The target is an acylphosphatase from Bacillota, a small enzyme that hydrolyses acyl phosphates. The binder is a nanobody, and its site spans a helix and the neighbouring β-strands.

Target sequence: MNFFKKFQTKYPKNPISATTEPLPIGDEVRMHYRFTGLVQGVGFRVEMWRRAMNMKLTGWVKNNFDGSVDAELQGPRQRIEKLIQQMHEIPRIHIETMDCQEIPLQEESEFELLNY

Starting nanobody: DVQLVESGGGLVQAGGSLRLSCAASGFTFSSSFMYWGRQAPGKGREWVSGITPSGAITAYASSVKGRFTISRDNAKNTLYLQMNNLKPEDTALYYCVKANRFSSGRSDFDDASDYWGQGTQVTVSS

Predicted structure:
Amino acid sequence: MNFFKKFQTKYPKNPISATTEPLPIGDEVRMHYRFTGLVQGVGFRVEMWRRAMNMKLTGWVKNNFDGSVDAELQGPRQRIEKLIQQMHEIPRIHIETMDCQEIPLQEESEFELLNY
Amino acid sequence: DVQLVESGGGLVQAGGSLRLSCAASGFTFSSSFMYWGRQAPGKGREWVSGITPSGAITAYASSVKGRFTISRDNAKNTLYLQMNNLKPEDTALYYCVKANRFSSGRSDFDDASDYWGQGTQVTVSS
Repeated sequence: MNFFKKFQTKYPKNPISATTEPLPIGDEVRMHYRFTGLVQGVGFRVEMWRRAMNMKLTGWVKNNFDGSVDAELQGPRQRIEKLIQQMHEIPRIHIETMDCQEIPLQEESEFELLNY
Repeated sequence: DVQLVESGGGLVQAGGSLRLSCAASGFTFSSSFMYWGRQAPGKGREWVSGITPSGAITAYASSVKGRFTISRDNAKNTLYLQMNNLKPEDTALYYCVKANRFSSGRSDFDDASDYWGQGTQVTVSS
């Protein structure tokens, strides 16, 4: 039986240089996002992973076959929205649409880069 | 009970400005997605602008982008729409909407789970 996760890629667990600003604090939420536009082949997943690690968020990000990107992010709401705002500001990434909604929390310890 | 009370509408000449407000109660405003919608005479409801719970991400219909600014004050449970350079085609009943999701496109605007206020009339004369 083949595992469906055979294309998962994990980055080192050491976070990229911490910001000097305090991380927002709050109760955890989990959010699902779908992005369309110029979002594949432009480093979207890596840029999200780096920010998620720095902000101590968990979840995953995945390219879809239709060219969109799905992601789930878990942690304090203000950190999640700050990360998403930062993704919109990356010049090589052009998000045309974003859909999001709150989903149930999950038990997890890391942020994963998922392949197709 | 969810309550959404819009205000700030009125009659204004083309090129003018108005600021709409929406006082929200009966739910945790700071955790909610919010929209402004409008309905012009003889037309269906139109999504105007949306905002995420923290206010960090906003989106606009192409017809108002660059002229309208959505914002929120979570300490006051209030949603705002600053409308500049108003045009006669902006004439509509404007609604504050509480939603369970956010979309920066126009799909899924009229979700059955959304809560709509009573609206405030904006009339733009030429």

The target's helix presents Arg77, Gln78, Glu81, Lys82, Ile84, Gln85 and His88, while its strands contribute Met31 and the stretch from Glu96 to Glu102. In the starting model, CDR2 lies against the helix, and CDR3 and Phe33 of CDR1 meet the strands. Numbering is sequential along each chain, not by an antibody scheme.

Each candidate is made from, and compared with, the best design so far, the parent sequence. Every gain, loss or lack of change described here is a computational estimate, and the structures too are modelled rather than measured.

## Candidate 1: Phe102Tyr

Phe102Tyr adds a hydroxyl to a CDR3 ring that rests on target Met98 and Cys100, at a position whose backbone also hydrogen-bonds to that of Cys100. The mutation is predicted to be strongly deleterious. No reliable binding arrangement emerges, so we can only infer that the ring's surroundings lack room, or a polar partner, for the hydroxyl.

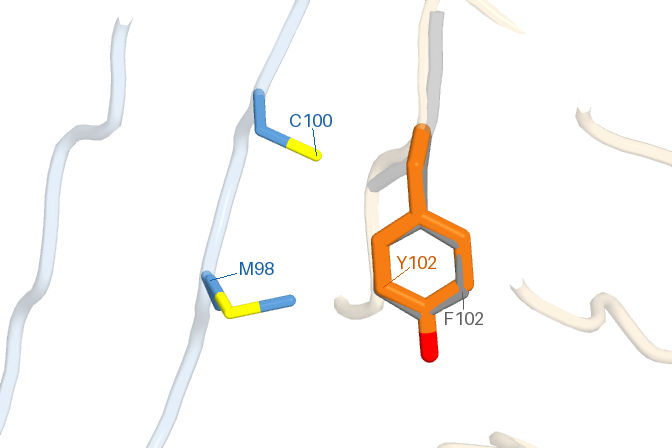
Phe102Tyr, with the old side chain in gray, the new one in orange, and target Met98 and Cys100 in blue. Only one of the repeated predictions is pictured each time, with dashes for its possible hydrogen bonds; the text counts only contacts that most of the models share.

## Candidate 2: Ile57Thr

Ile57Thr alters a CDR2 residue that bridges helix and strand, touching target Ile84, Gln85, His88 and Met98. This candidate is expected to be a weaker binder. Threonine keeps only the Met98 contact, probably because a hydroxyl is a poor substitute for hydrocarbon on this partly hydrophobic patch.

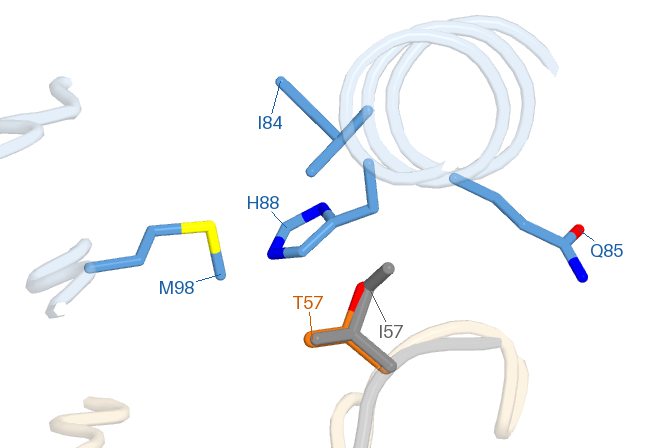
Ile57Thr beside target Ile84, Gln85, His88 and Met98.

## Candidate 3: Ser31Arg/Thr52Asn

Ser31Arg/Thr52Asn changes two loops: Ser31 in CDR1 grazes target Arg77, and Thr52 in CDR2 hydrogen-bonds to target Glu81. A much weaker binder is expected, and the complex cannot be modelled with confidence. Arginine might repel Arg77, or asparagine might spoil the bond to Glu81, but the two effects cannot be separated.

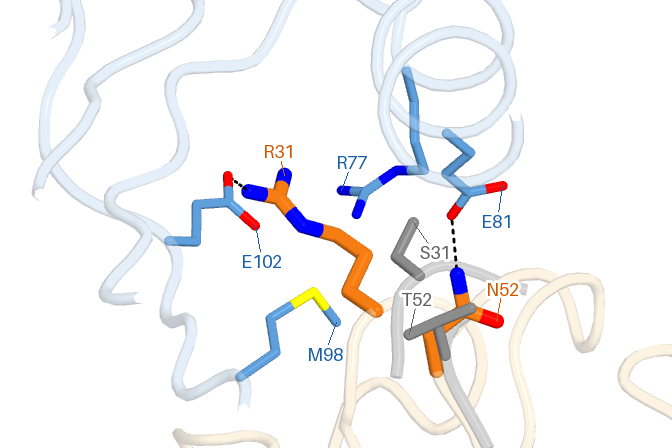
Ser31Arg/Thr52Asn with target Arg77, Glu81, Met98 and Glu102.

## Candidate 4: Ile57Val

Ile57Val trims one carbon from the side chain lying against target Ile84, Gln85, His88 and Met98. The change is predicted to be neutral, and the parent sequence keeps isoleucine. Valine retains His88 and Met98, so the other contacts appear dispensable. Since valine and threonine are nearly the same shape, polarity is the likelier explanation for threonine's penalty.

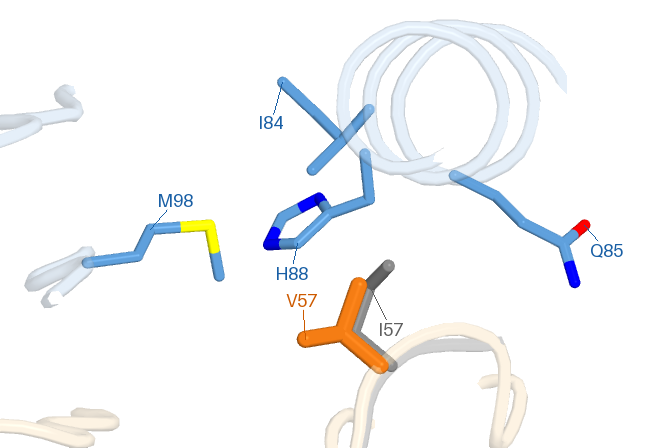
Ile57Val with target Ile84, Gln85, His88 and Met98.

## Candidate 5: Phe102Met

With Phe102Met, a flexible hydrophobic chain replaces the ring on target Met98 and Cys100. This is predicted to be highly deleterious, and the nanobody has no dependable placement. Hydrophobicity alone seems insufficient here; the flat, rigid shape of the ring probably matters too.

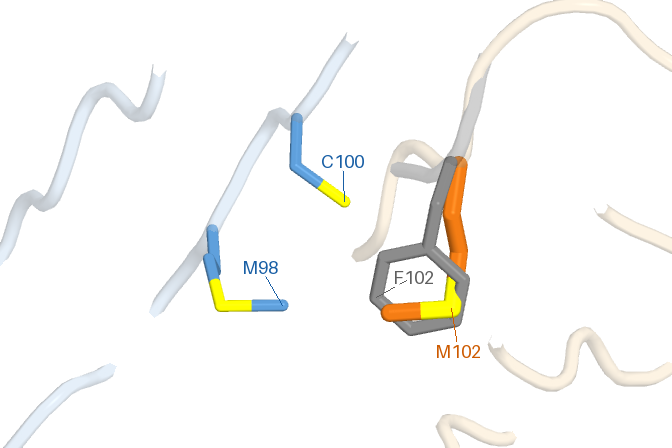
Phe102Met next to target Met98 and Cys100.

## Candidate 6: Asn100His

Asn100His affects a CDR3 residue that only brushes target Gln101. Its predicted effect is neutral, and it is not carried forward. Histidine makes the same glancing contact, as suits a peripheral position. A backbone hydrogen bond appears between binder Ala56 and target Gln85, with no evident benefit.

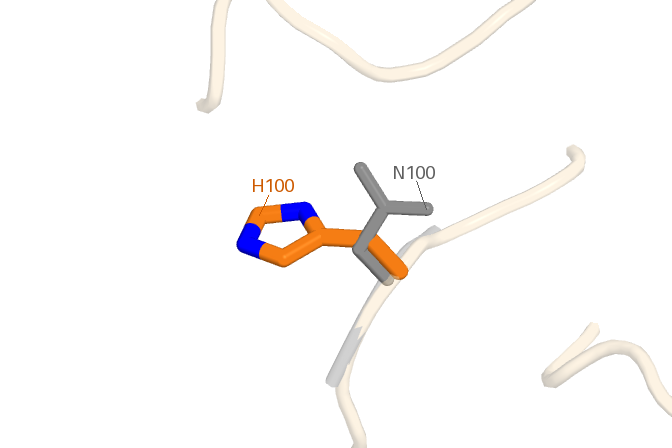
Asn100His, with no target residue near enough to be drawn.

## Candidate 7: Ile57Leu

Ile57Leu moves the branch point of the side chain that meets target Ile84, Gln85, His88 and Met98. The result is expected to be a weaker binder. Leucine keeps all but Gln85, while binder Ser54 stops packing against target Glu81. Valine also gives up Gln85, without penalty, so that loss is an unlikely cause. Together, the variants suggest a preference for a side chain that is both nonpolar and β-branched.

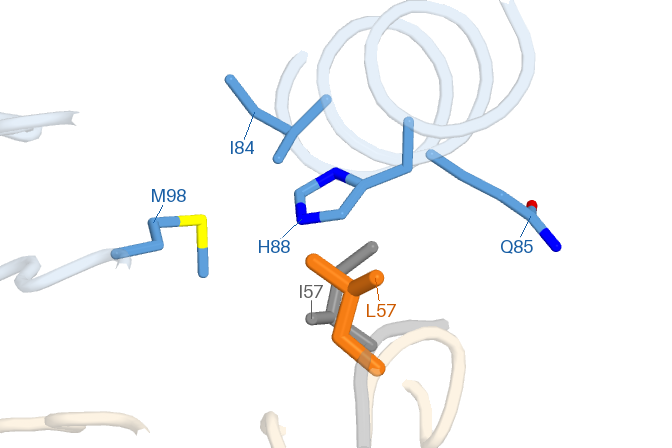
Ile57Leu among target Ile84, Gln85, His88 and Met98.

## Candidate 8: Pro53Ser/Ala56Leu

Both halves of Pro53Ser/Ala56Leu fall in CDR2, where Pro53 leans on target Arg77 and Ala56 on target Glu81 and Gln85. The pair is predicted to be beneficial, and this candidate becomes the parent sequence.

Ser53 still touches Arg77 and adds a backbone hydrogen bond to Glu81. Leu56 lies against target Glu81 and Lys82, with a backbone bond to Gln85. Meanwhile, binder Ser54 loses its side-chain bond to Glu81, and binder Ile57 leaves target His88. A more adaptable loop or fuller coverage of the helix could explain the gain, but neither mutation can be credited alone.

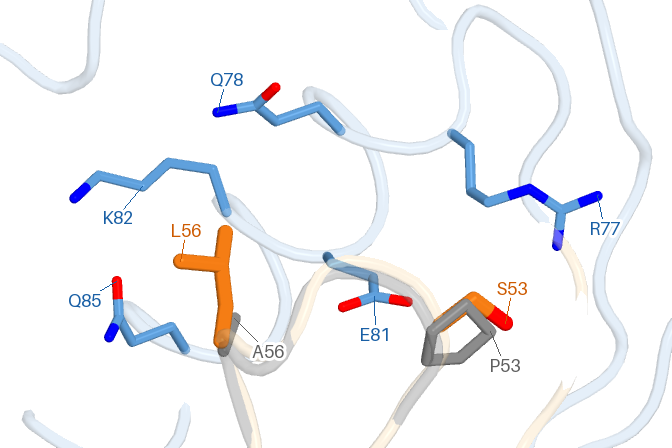
Pro53Ser/Ala56Leu with target Arg77, Gln78, Glu81, Lys82 and Gln85.

## Candidate 9: Ser103Arg

Ser103Arg replaces a CDR3 serine that hydrogen-bonds to target Asp99. The candidate is expected to be a stronger binder, and the mutation is kept. Arginine lies along Asp99 and forms a salt bridge with it, making charge complementarity the likely reason. CDR2 may contribute as well, since its Thr52 now packs against target Glu81, and its Ser53 and Ser54 gain hydrogen bonds to that residue.

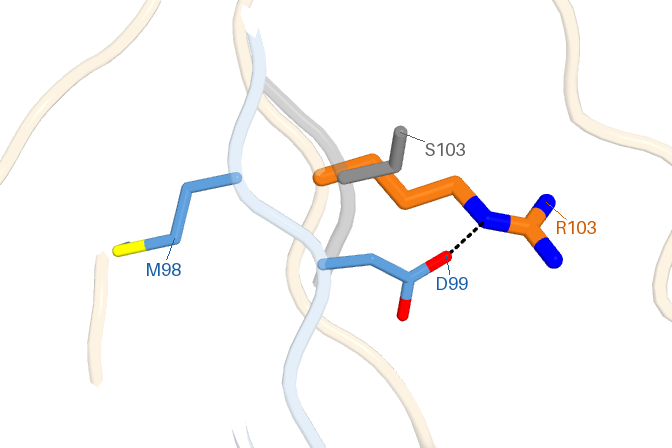
Ser103Arg beside target Met98 and Asp99.

## Candidate 10: Ser53Gln

Ser53Gln lengthens a CDR2 residue that bonds to target Glu81 through both backbone and hydroxyl. It is predicted to be deleterious. Glutamine reaches target Arg77 and keeps the backbone bond, but the side-chain bond goes, as does the packing of binder Thr52 against Glu81. The longer chain may disturb how the loop sits around the glutamate.

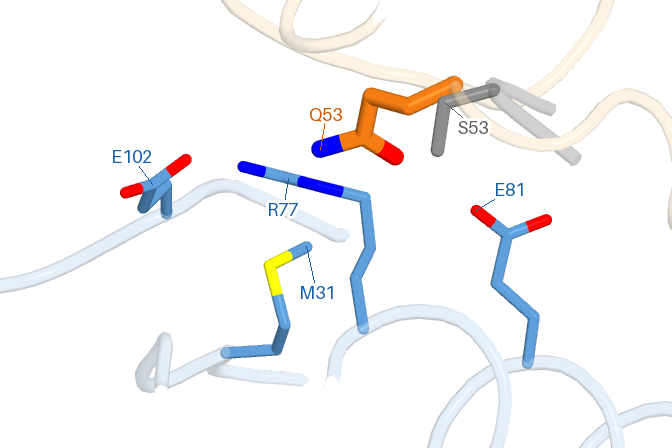
Ser53Gln with target Met31, Arg77, Glu81 and Glu102.

## Candidate 11: Phe102Glu

Phe102Glu puts a carboxylate in place of the ring covering target Met98 and Cys100. A far weaker binder is expected, with no trustworthy model of the complex. Burying charge against these sulfur-containing side chains should be costly, although the tyrosine and methionine results suggest that losing the plain phenyl ring is damaging enough.

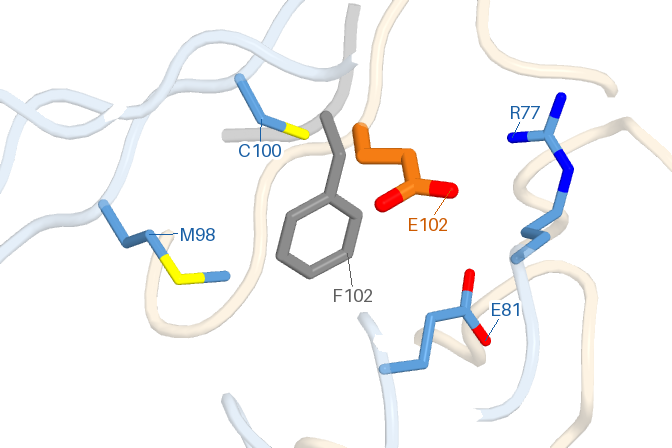
Phe102Glu with target Arg77, Glu81, Met98 and Cys100.

## Candidate 12: Thr52Asn/Ser53Glu

Thr52Asn/Ser53Glu exchanges neighbouring CDR2 residues that both hydrogen-bond to target Glu81, with Thr52 also packing against it. Together they are predicted to be severely deleterious, leaving the binding geometry uncertain. Repulsion between the new glutamate and Glu81 is plausible. So is a cost from Thr52Asn, shared with candidate 3, though neither candidate isolates it.

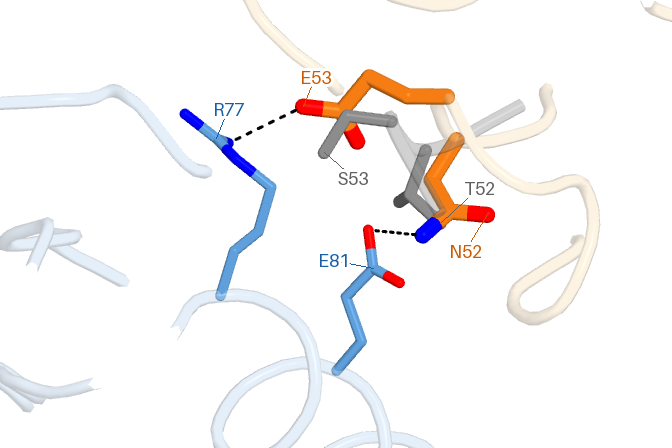
Thr52Asn/Ser53Glu near target Arg77 and Glu81.

## Candidate 13: Thr52Glu

Thr52Glu changes only the threonine that touches and hydrogen-bonds to target Glu81. This candidate is expected to be a much weaker binder, and no convincing complex is obtained. The position probably needs a compact hydrogen-bond donor, whereas glutamate is longer and would bring like charges together.

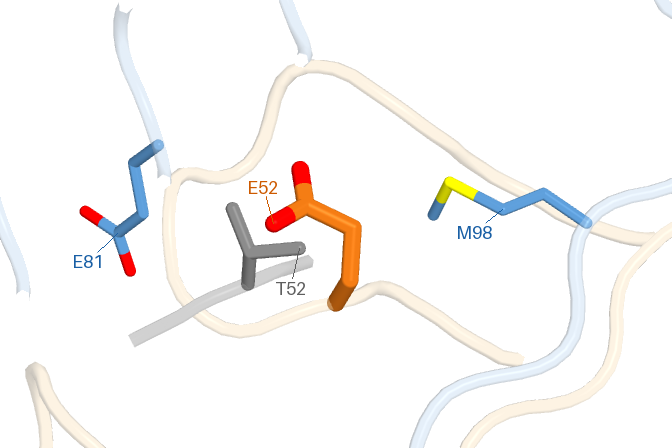
Thr52Glu with target Glu81 and Met98.

## Candidate 14: Ser54Tyr

Ser54Tyr places an aromatic ring at a CDR2 position whose backbone and hydroxyl both bond to target Glu81. The mutation is predicted to be beneficial and joins the parent sequence.

Tyrosine keeps the backbone bond and spreads over target Arg77, Gln78 and Glu81. Binder Gly55 gains a backbone bond to Glu81, and binder Arg101 comes against target Asp99. The side-chain bonds to Glu81 from binder positions 53 and 54 are lost, so the broader packing and new backbone bond seem to more than repay them.

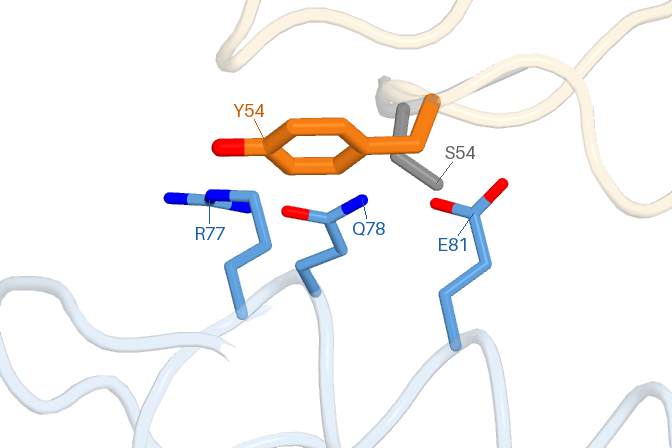
Ser54Tyr beside target Arg77, Gln78 and Glu81.

## Candidate 15: Leu56Ile

Leu56Ile reshapes a CDR2 residue that rests on target Glu81, Lys82 and Gln85 and makes backbone hydrogen bonds to Glu81 and Gln85. The predicted effect is deleterious, so leucine stays. Isoleucine touches the same residues, but those backbone bonds disappear, along with the one from binder Gly55 to Glu81. Branching next to the main chain probably shifts the loop out of bonding position.

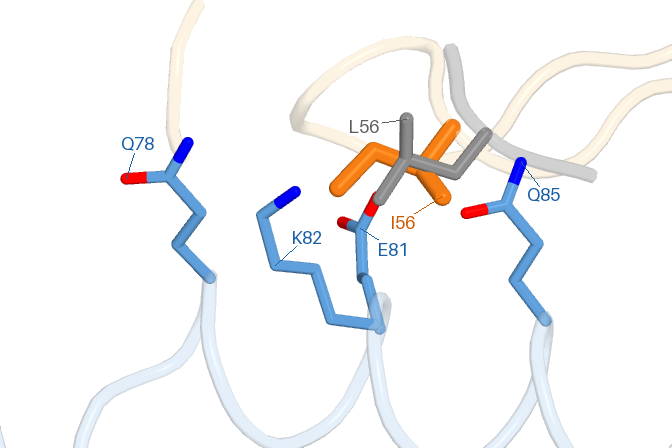
Leu56Ile with target Gln78, Glu81, Lys82 and Gln85.

## What the target asks of a binder

The best design is candidate 14, which carries Pro53Ser/Ser54Tyr/Ala56Leu/Ser103Arg and is expected to be a much stronger binder than the starting nanobody. Its interface is predicted with confidence.

Final sequence: DVQLVESGGGLVQAGGSLRLSCAASGFTFSSSFMYWGRQAPGKGREWVSGITSYGLITAYASSVKGRFTISRDNAKNTLYLQMNNLKPEDTALYYCVKANRFRSGRSDFDDASDYWGQGTQVTVSS

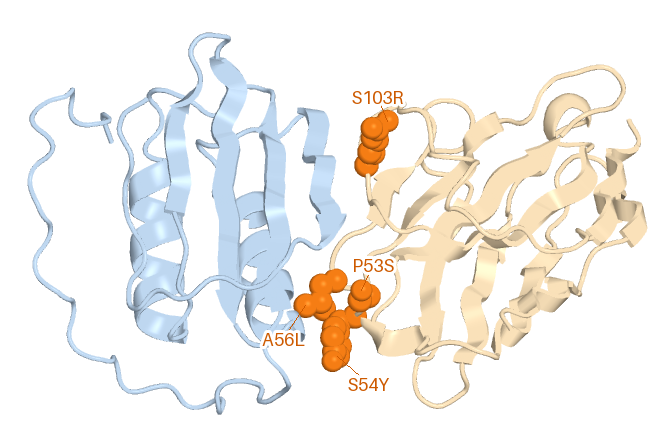
The final complex, with the target in pale blue, the binder in pale orange, and side chains that differ from the start as orange spheres.

On the helix, the predictions favor a CDR2 fitted around target Glu81, bonding to it through the Thr52 hydroxyl and the backbone of binder residues 54 to 56. Tyrosine at 54 and leucine at 56 cover the surrounding surface, and a nonpolar, β-branched isoleucine or valine at 57 reaches target His88 and Met98. Serine is preferred to glutamine at binder position 53, although its own benefit over proline is not established.

Along the strands, the predictions favor CDR3 pairing backbone to backbone with the target, binder Phe102 with Cys100 and binder Ser104 with Met98. Phenylalanine is preferred to every replacement tried at 102, and arginine at 103 complements target Asp99. In the final model, binder Arg101 also forms a salt bridge with Asp99, binder Phe33 covers target Met31 and Cys100, and the backbone of binder Ser31 bonds to target Arg77, though no single mutation tests these contacts.

The changes to avoid in the binder, by these predictions, are replacing the phenyl ring at 102, bringing an acidic side chain near target Glu81, putting threonine or leucine at 57, and introducing β-branching at 56.